# Designing a minibinder for a riboflavin biosynthesis reductase

A lone phenylalanine stands out among the aliphatic, polar and charged residues of this site. It belongs to the target, a riboflavin biosynthesis reductase from Halalkalibacterium halodurans.

Target sequence: MLFPYKSAQRKIAMGLISFMPKEKEIKKLQKTIDLYEKETEWELFLWKVEDDYVAVIGVCHLANGDAELHHLGVNPSFRQEGLGKRLIEEVKRRLEGRLLPTKETRAFFDVCQDD

The 72-residue starting minibinder: MSESYDEIMEKFWMLLYKIIQGNPDESVYDELFEILDEASNNPELKKQVLEFLKYFLDEEEFAILLRRRRRQ

The two are predicted to dock like this:
Amino acid sequence: MLFPYKSAQRKIAMGLISFMPKEKEIKKLQKTIDLYEKETEWELFLWKVEDDYVAVIGVCHLANGDAELHHLGVNPSFRQEGLGKRLIEEVKRRLEGRLLPTKETRAFFDVCQDD
Amino acid sequence: MSESYDEIMEKFWMLLYKIIQGNPDESVYDELFEILDEASNNPELKKQVLEFLKYFLDEEEFAILLRRRRRQ
């Protein structure tokens, strides 16, 4: 189930983002999470299964109502259950506009759209 | 080189994540020590693992990790 990020979950969210290939450095993770805490256009969600947060999805809202998909991190133990696709679909359902890929998420985004 | 850098870092992060969530079973700390032992053969890997441990574990969790290694 998808929940909005709160600062109490900072370490958990940083950990989930770190499953992305280019988010492995502590200083970069800190800058990324600060962006989601500081800027209103940047919105981060966590996916909870029972008592555990197992995935994270981050978007940047655009003025026209679309949003860009900037981050998608899934705990490897849950990757084979199609959870990334479910996160994308759930965020799409909550948007007035479209969810658009970015350079970092395009390959994964395109795989999820073909089905 | 027993495992690739990427494989070790993914396994390490899954274990660290269990601690951060507050759900570590008894084997998590033992497995973390195995990774630290493997990382001792690779200075770049060791540096990365220690940096993550220092940032993500608080003093209490780090103390638990150190006490657990005596149980082998």
């Amino acid at each position: 189930m998808l929940f909005p990020y709160k600062s109490a979950q900072r370490k958990i969210a940083m950990g989930l983002i770190s499953f992305m290939p280019k988010e492995k450095e502590i200083k970069k993770l800190q800058k990324t999470i600060d962006l989601y805490e500081k800027e209103t256009e940047w919105e981060l969600f966590l996916w909870k299964v029972e008592d555990d947060y197992v995935a994270v999805i981050g978007v940047c809202h655009l003025a026209n109502g679309d949003a860009e998909l900037h981050h998608l991190g899934v705990n490897p133990s849950f990757r084979q259950e199609g959870l990334g696709k479910r996160l994308i679909e759930e965020v799409k359902r909550r948007l007035e506009g479209r969810l658009l890929p970015t350079k970092e998420t395009r390959a994964f985004f395109d795989v999820c759209q073909d089905d | 080189m027993s495992e690739s850098y990427d494989e070790i870092m993914e396994k390490f992060w899954m274990l660290l994540y269990k601690i951060i969530q507050g759900n570590p079973d008894e084997s998590v700390y033992d497995e973390l020590f195995e990774i630290l032992d493997e990382a001792s053969n690779n200075p770049e890997l060791k540096k990365q693992v220690l940096e993550f441990l220092k940032y993500f574990l608080d003093e209490e969790e780090f103390a638990i990790l150190l006490r657990r290694r005596r149980r082998q």

Every structure and outcome here is computed, and none comes from a binding measurement. Each trial edits the best design so far, called the parent, and is compared with it. The starting design has no reliably modelled position on the target.

## 1. Tyr17Asn

What does Tyr17Asn do in binder helix 1?

Prediction: It is advantageous and is carried forward. The binder now docks, with Asn17 against target Gly15 and Phe19. Glycine leaves the target's backbone exposed, and a short amide may fit there more easily than a bulky ring.

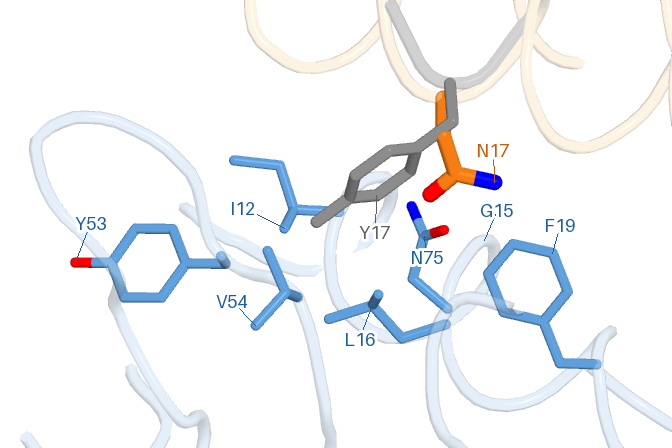
Tyr17Asn near target Gly15 and Phe19, with the old side chain gray, the new one orange and target residues blue. The close-ups each come from a single predicted structure, whose polar contacts are dashed; some don't hold up in repeat predictions, and the text doesn't count them.

## 2. Glu10Leu/Asn17Ile

How does a more hydrophobic helix 1, with Glu10Leu/Asn17Ile, fare?

Prediction: The pair is damaging and is dropped. Leu10 keeps target Pro76 and adds Phe19, but loses the salt bridge to Arg79. Ile17 trades target Gly15 for Ile12 and Leu16. Either loss could outweigh the added nonpolar contact.

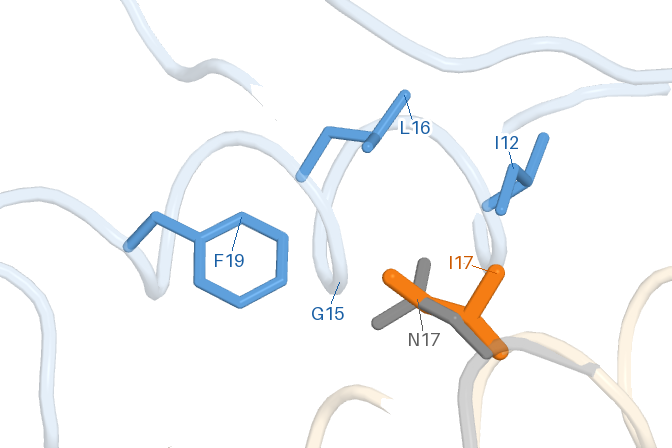
Asn17Ile beside target Ile12, Gly15, Leu16 and Phe19.

## 3. Gln21Leu/Gln48Asp/Tyr55Trp

What follows from Gln21Leu/Gln48Asp/Tyr55Trp, across helices 1 and 3?

Prediction: The set is severely damaging, and no dependable docking remains. In the parent, Gln21 and Gln48 hydrogen-bond to the backbone of target Tyr53 and Lys24, respectively, while Tyr55 rests on target Met14, Ile26 and Gln30. Lost hydrogen bonds or a larger ring might be responsible.

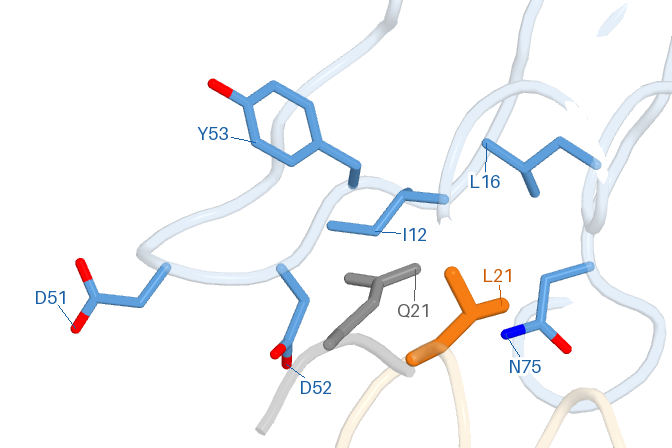
Gln21Leu near target Ile12 and Tyr53.

## 4. Phe52Tyr/Phe56Lys

How does helix 3 respond to Phe52Tyr/Phe56Lys?

Prediction: The edits are highly damaging, leaving the binder's placement uncertain. The parent's Phe52 touches target Lys24, Ile26 and Leu29, and its Phe56 touches target Lys11, Met14 and Ile26. This patch of greasy side chains and lysines plausibly disfavors an added hydroxyl or positive charge.

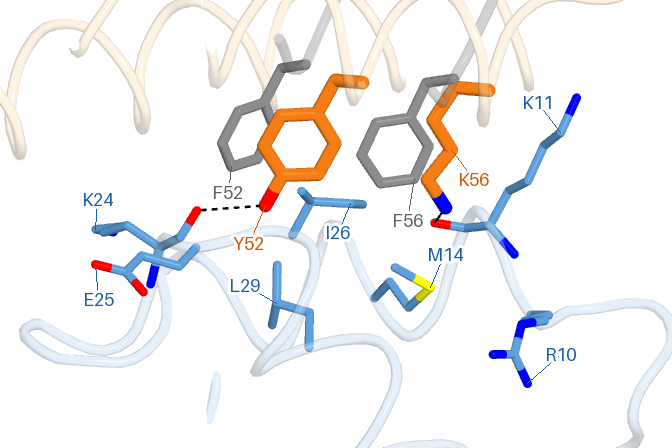
Phe52Tyr/Phe56Lys near target Lys11, Met14, Ile26 and Leu29.

## 5. Trp13Leu/Arg68Ala

What happens when Trp13Leu/Arg68Ala shrinks side chains in helices 1 and 4?

Prediction: The pair is strongly advantageous and joins the parent. Leu13 keeps tryptophan's contacts with target Phe19 and Lys24 and adds Ser18, suggesting a closer fit. Binder position 68 makes no lasting contact either way, although neither edit is tested alone.

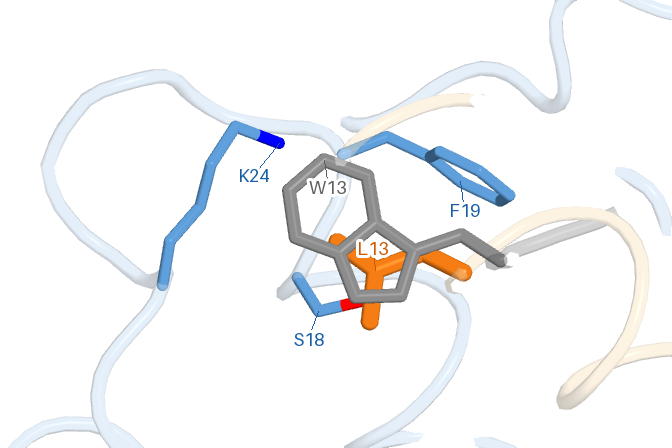
Trp13Leu beside target Ser18, Phe19 and Lys24.

## 6. Met14Val

Does Met14Val, in binder helix 1, make a difference?

Prediction: It is tolerated, with no real change, so the parent stays. Valine meets target Phe19 and Pro76 just as methionine does, suggesting that a shorter nonpolar side chain suffices.

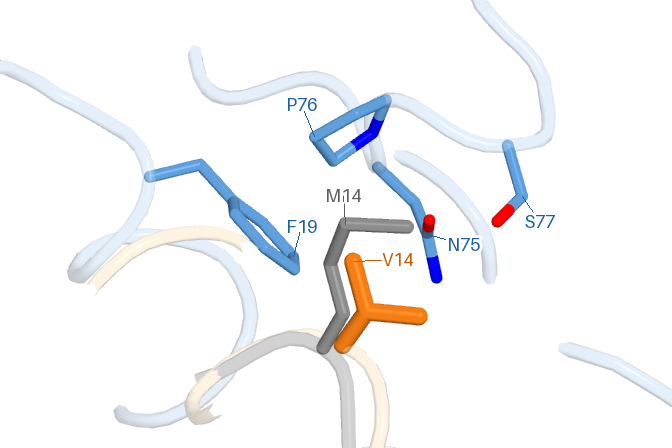
Met14Val beside target Phe19 and Pro76.

## 7. Ile20Gln/Glu51Thr/Phe52Ile

Where does Ile20Gln/Glu51Thr/Phe52Ile, in helices 1 and 3, leave the design?

Prediction: The combination is very damaging, and no convincing complex forms. The parent's Ile20 lies against target Lys11 and Ile12, its Phe52 covers target Lys24 through Ile26 plus Leu29, and its Glu51 only grazes target Ile26. Disrupted packing at binder position 20 or 52 seems the likelier cause.

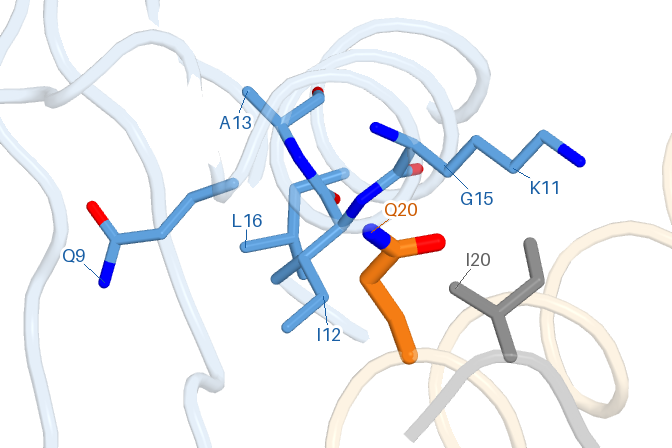
Ile20Gln, laid onto the parent's pose, near target Lys11 and Ile12.

## 8. Gln48Glu/Phe56Ala

What is the effect of Gln48Glu/Phe56Ala in helix 3?

Prediction: It is severely damaging. Glu48 gains a hydrogen bond to the backbone of target Ile26, but Ala56 loses the ring's packing on target Lys11, Met14 and Ile26, offering only a backbone hydrogen bond to Lys11. Binder Asn17 also leaves target Gly15, so the disturbance appears to spread to helix 1.

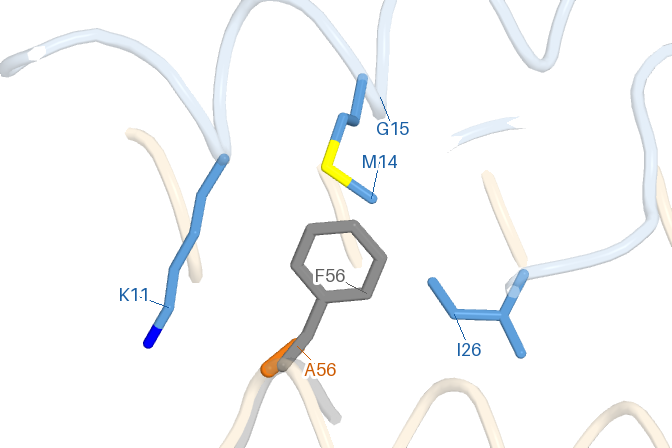
Phe56Ala near target Lys11, Met14 and Ile26.

## 9. Asn23Lys

What does Asn23Lys bring to the loop after helix 1?

Prediction: The edit is tolerated but offers no gain and is not kept. Asn23 has no stable partner, whereas Lys23 hydrogen-bonds to the backbone of target Asp51 and forms a salt bridge with Asp52. Competition from water may offset these contacts.

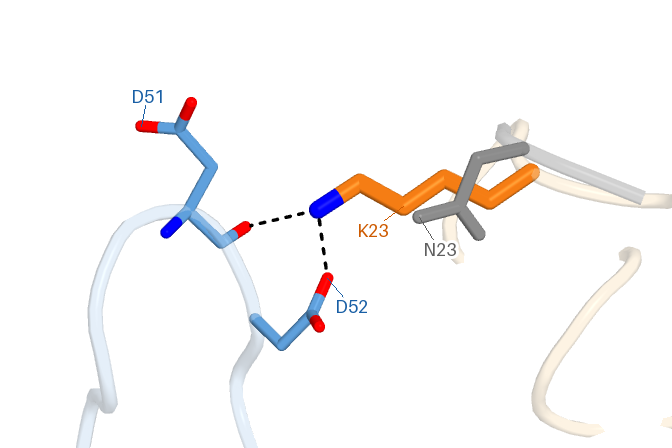
Asn23Lys beside target Asp51 and Asp52.

## 10. Asn41Gly

How does Asn41Gly in helix 2 turn out?

Prediction: It is tolerated, roughly matching the parent, which stays. Glycine often destabilizes helices, but no cost shows here, and neither residue engages the target steadily.

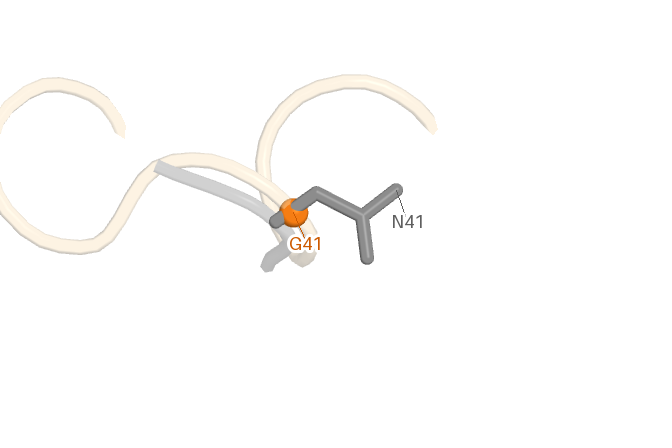
Asn41Gly, with no target residue close enough to draw.

## 11. Gln48Asn

What if Gln48Asn shortens an amide in helix 3?

Prediction: The change is tolerated without benefit and is left behind. Gln48 now only brushes target Lys24 and Glu25, while Asn48 hydrogen-bonds to the backbone of target Lys24. That bond apparently adds little.

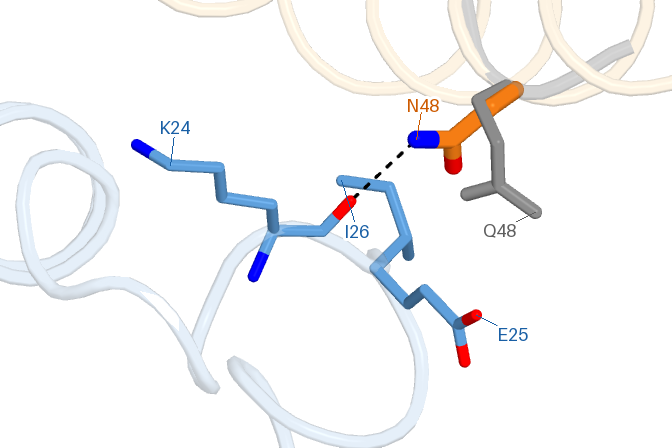
Gln48Asn near target Lys24, Glu25 and Ile26.

## 12. Leu13Asn/Asn23Thr

What comes of Leu13Asn/Asn23Thr, in helix 1 and the following loop?

Prediction: Together they are strongly damaging. Asn13 keeps target Phe19 but loses Ser18 and Lys24, while binder position 23 remains unengaged. Replacing a well-packed leucine with a polar amide is the probable cost, though it is not isolated.

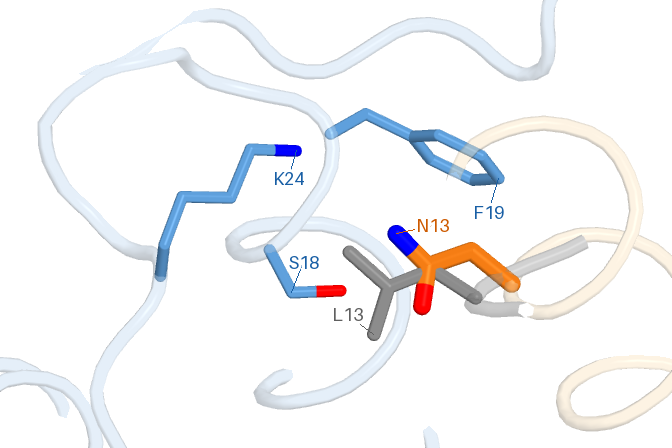
Leu13Asn beside target Ser18, Phe19 and Lys24.

## 13. Asn17His/Phe52Met/Phe56Leu

How do helices 1 and 3 take Asn17His/Phe52Met/Phe56Leu?

Prediction: The trio is highly damaging. His17 contacts target Leu16 and Tyr53, giving up asparagine's packing on Gly15 and Phe19 and its hydrogen bond to the Gly15 backbone. Met52 retains only target Ile26, which Leu56 loses. The aliphatic replacements seem to cover less than the rings, but histidine may share the blame.

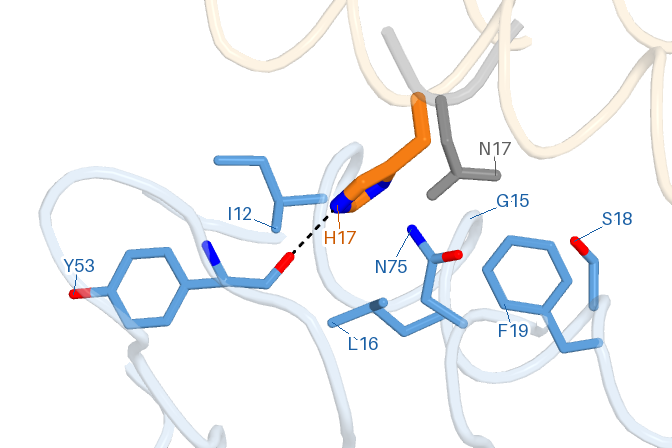
Asn17His near target Gly15, Leu16, Phe19 and Tyr53.

## 14. Asn23Gln/Gln48Arg

Does Asn23Gln/Gln48Arg, in the loop and helix 3, shift the balance?

Prediction: The pair is tolerated, about level with the parent, and is not adopted. Arg48 turns a glancing contact with target Glu25 into a salt bridge, while Gln23 finds no regular partner. Again, an extra charge pair seems to count for little.

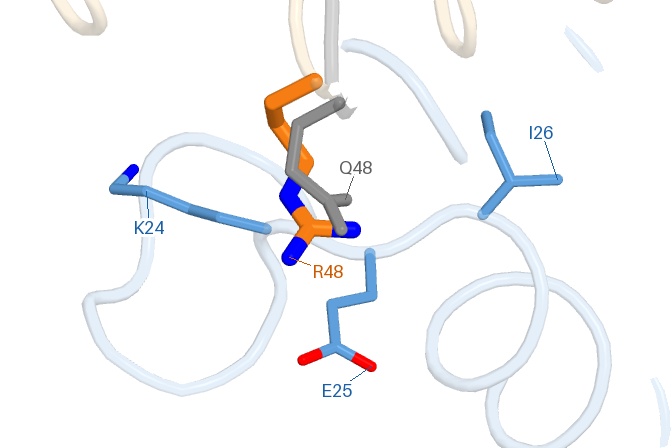
Gln48Arg near target Lys24, Glu25 and Ile26.

## 15. Glu10Gln/Phe52Tyr/Phe56Met

What should we expect from Glu10Gln/Phe52Tyr/Phe56Met in helices 1 and 3?

Prediction: These edits are damaging. Gln10 exchanges target Pro76 for a hydrogen bond to Lys24. Tyr52 keeps most of the ring's contacts and bonds to the backbone of target Lys24, but Met56 loses target Ile26. Binder Leu13 and Ile20 also lose packing, which the new hydrogen bonds apparently cannot replace.

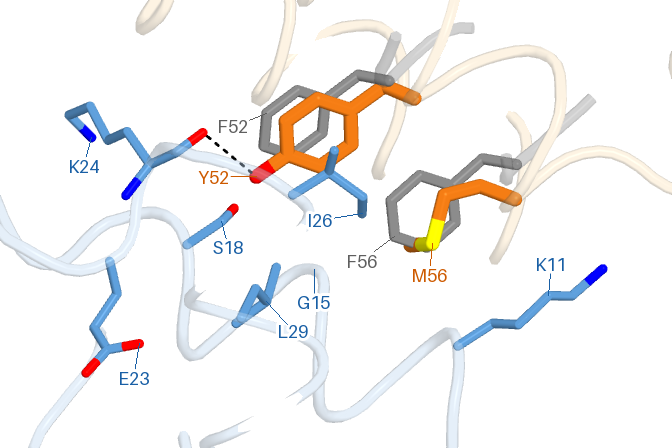
Phe52Tyr/Phe56Met near target Lys11, Lys24, Ile26 and Leu29.

## 16. Asp37Val/Glu59Asp/Ile64Arg

What does Asp37Val/Glu59Asp/Ile64Arg do in helices 2 and 4?

Prediction: The set is advantageous and is kept. None of these positions contacts the target consistently, before or after. Binder Met9 newly touches target Lys24, but the contacts do not clearly explain the gain.

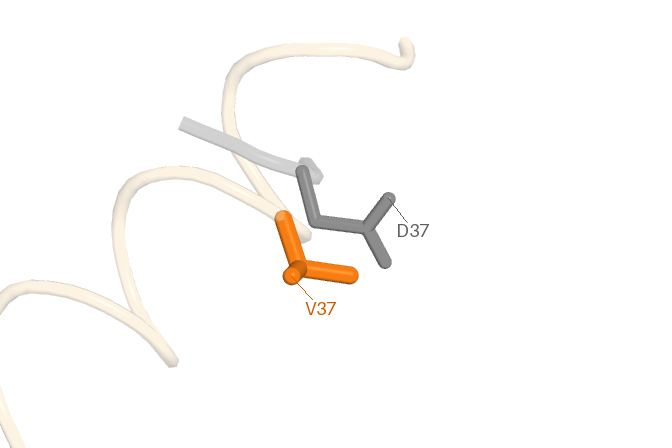
Asp37Val, with no target residue close enough to draw.

## What this target wants

The best design overall carries Trp13Leu/Tyr17Asn/Asp37Val/Glu59Asp/Ile64Arg/Arg68Ala. It is predicted to be far better than the start and has a confidently modelled interface.

Final sequence: MSESYDEIMEKFLMLLNKIIQGNPDESVYDELFEILVEASNNPELKKQVLEFLKYFLDDEEFARLLRARRRQ

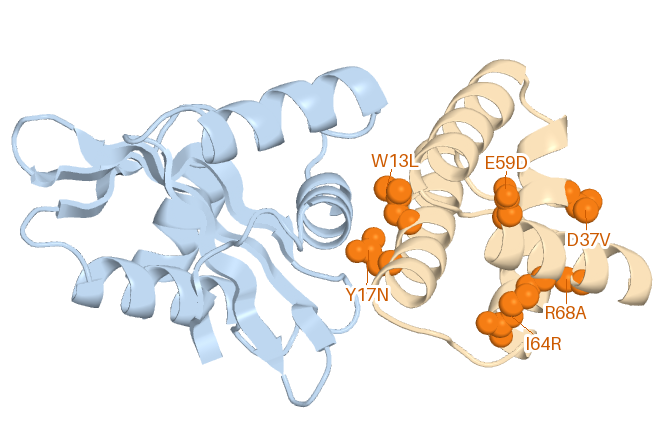
The final complex, with the target pale blue, the binder pale orange and side chains that differ from the start as orange spheres.

The predictions favor an interface carried by binder helices 1 and 3. In helix 1, they favor a small amide at 17, hydrogen-bonding to the backbone of target Gly15 and Leu16. Around target Phe19, they favor leucine at binder position 13 and accept methionine or valine at 14. Binder Ile20 against target Ile12, Gln21 bonded to target Tyr53, and Glu10 paired with target Arg79 all look worth preserving, though none is tested alone.

In helix 3, the predictions favor aromatic rings, with binder Phe52, Tyr55 and Phe56 surrounding target Ile26. Every trial that alters one fares worse, always alongside other edits.

The changes to avoid, by these predictions, are shrinking those rings or making them more polar, putting polar residues at binder positions 13 or 20, and adding bulk at 17. Extra salt bridges or hydrogen bonds from binder positions 23 and 48 are tolerated, but bring no expected gain in binding.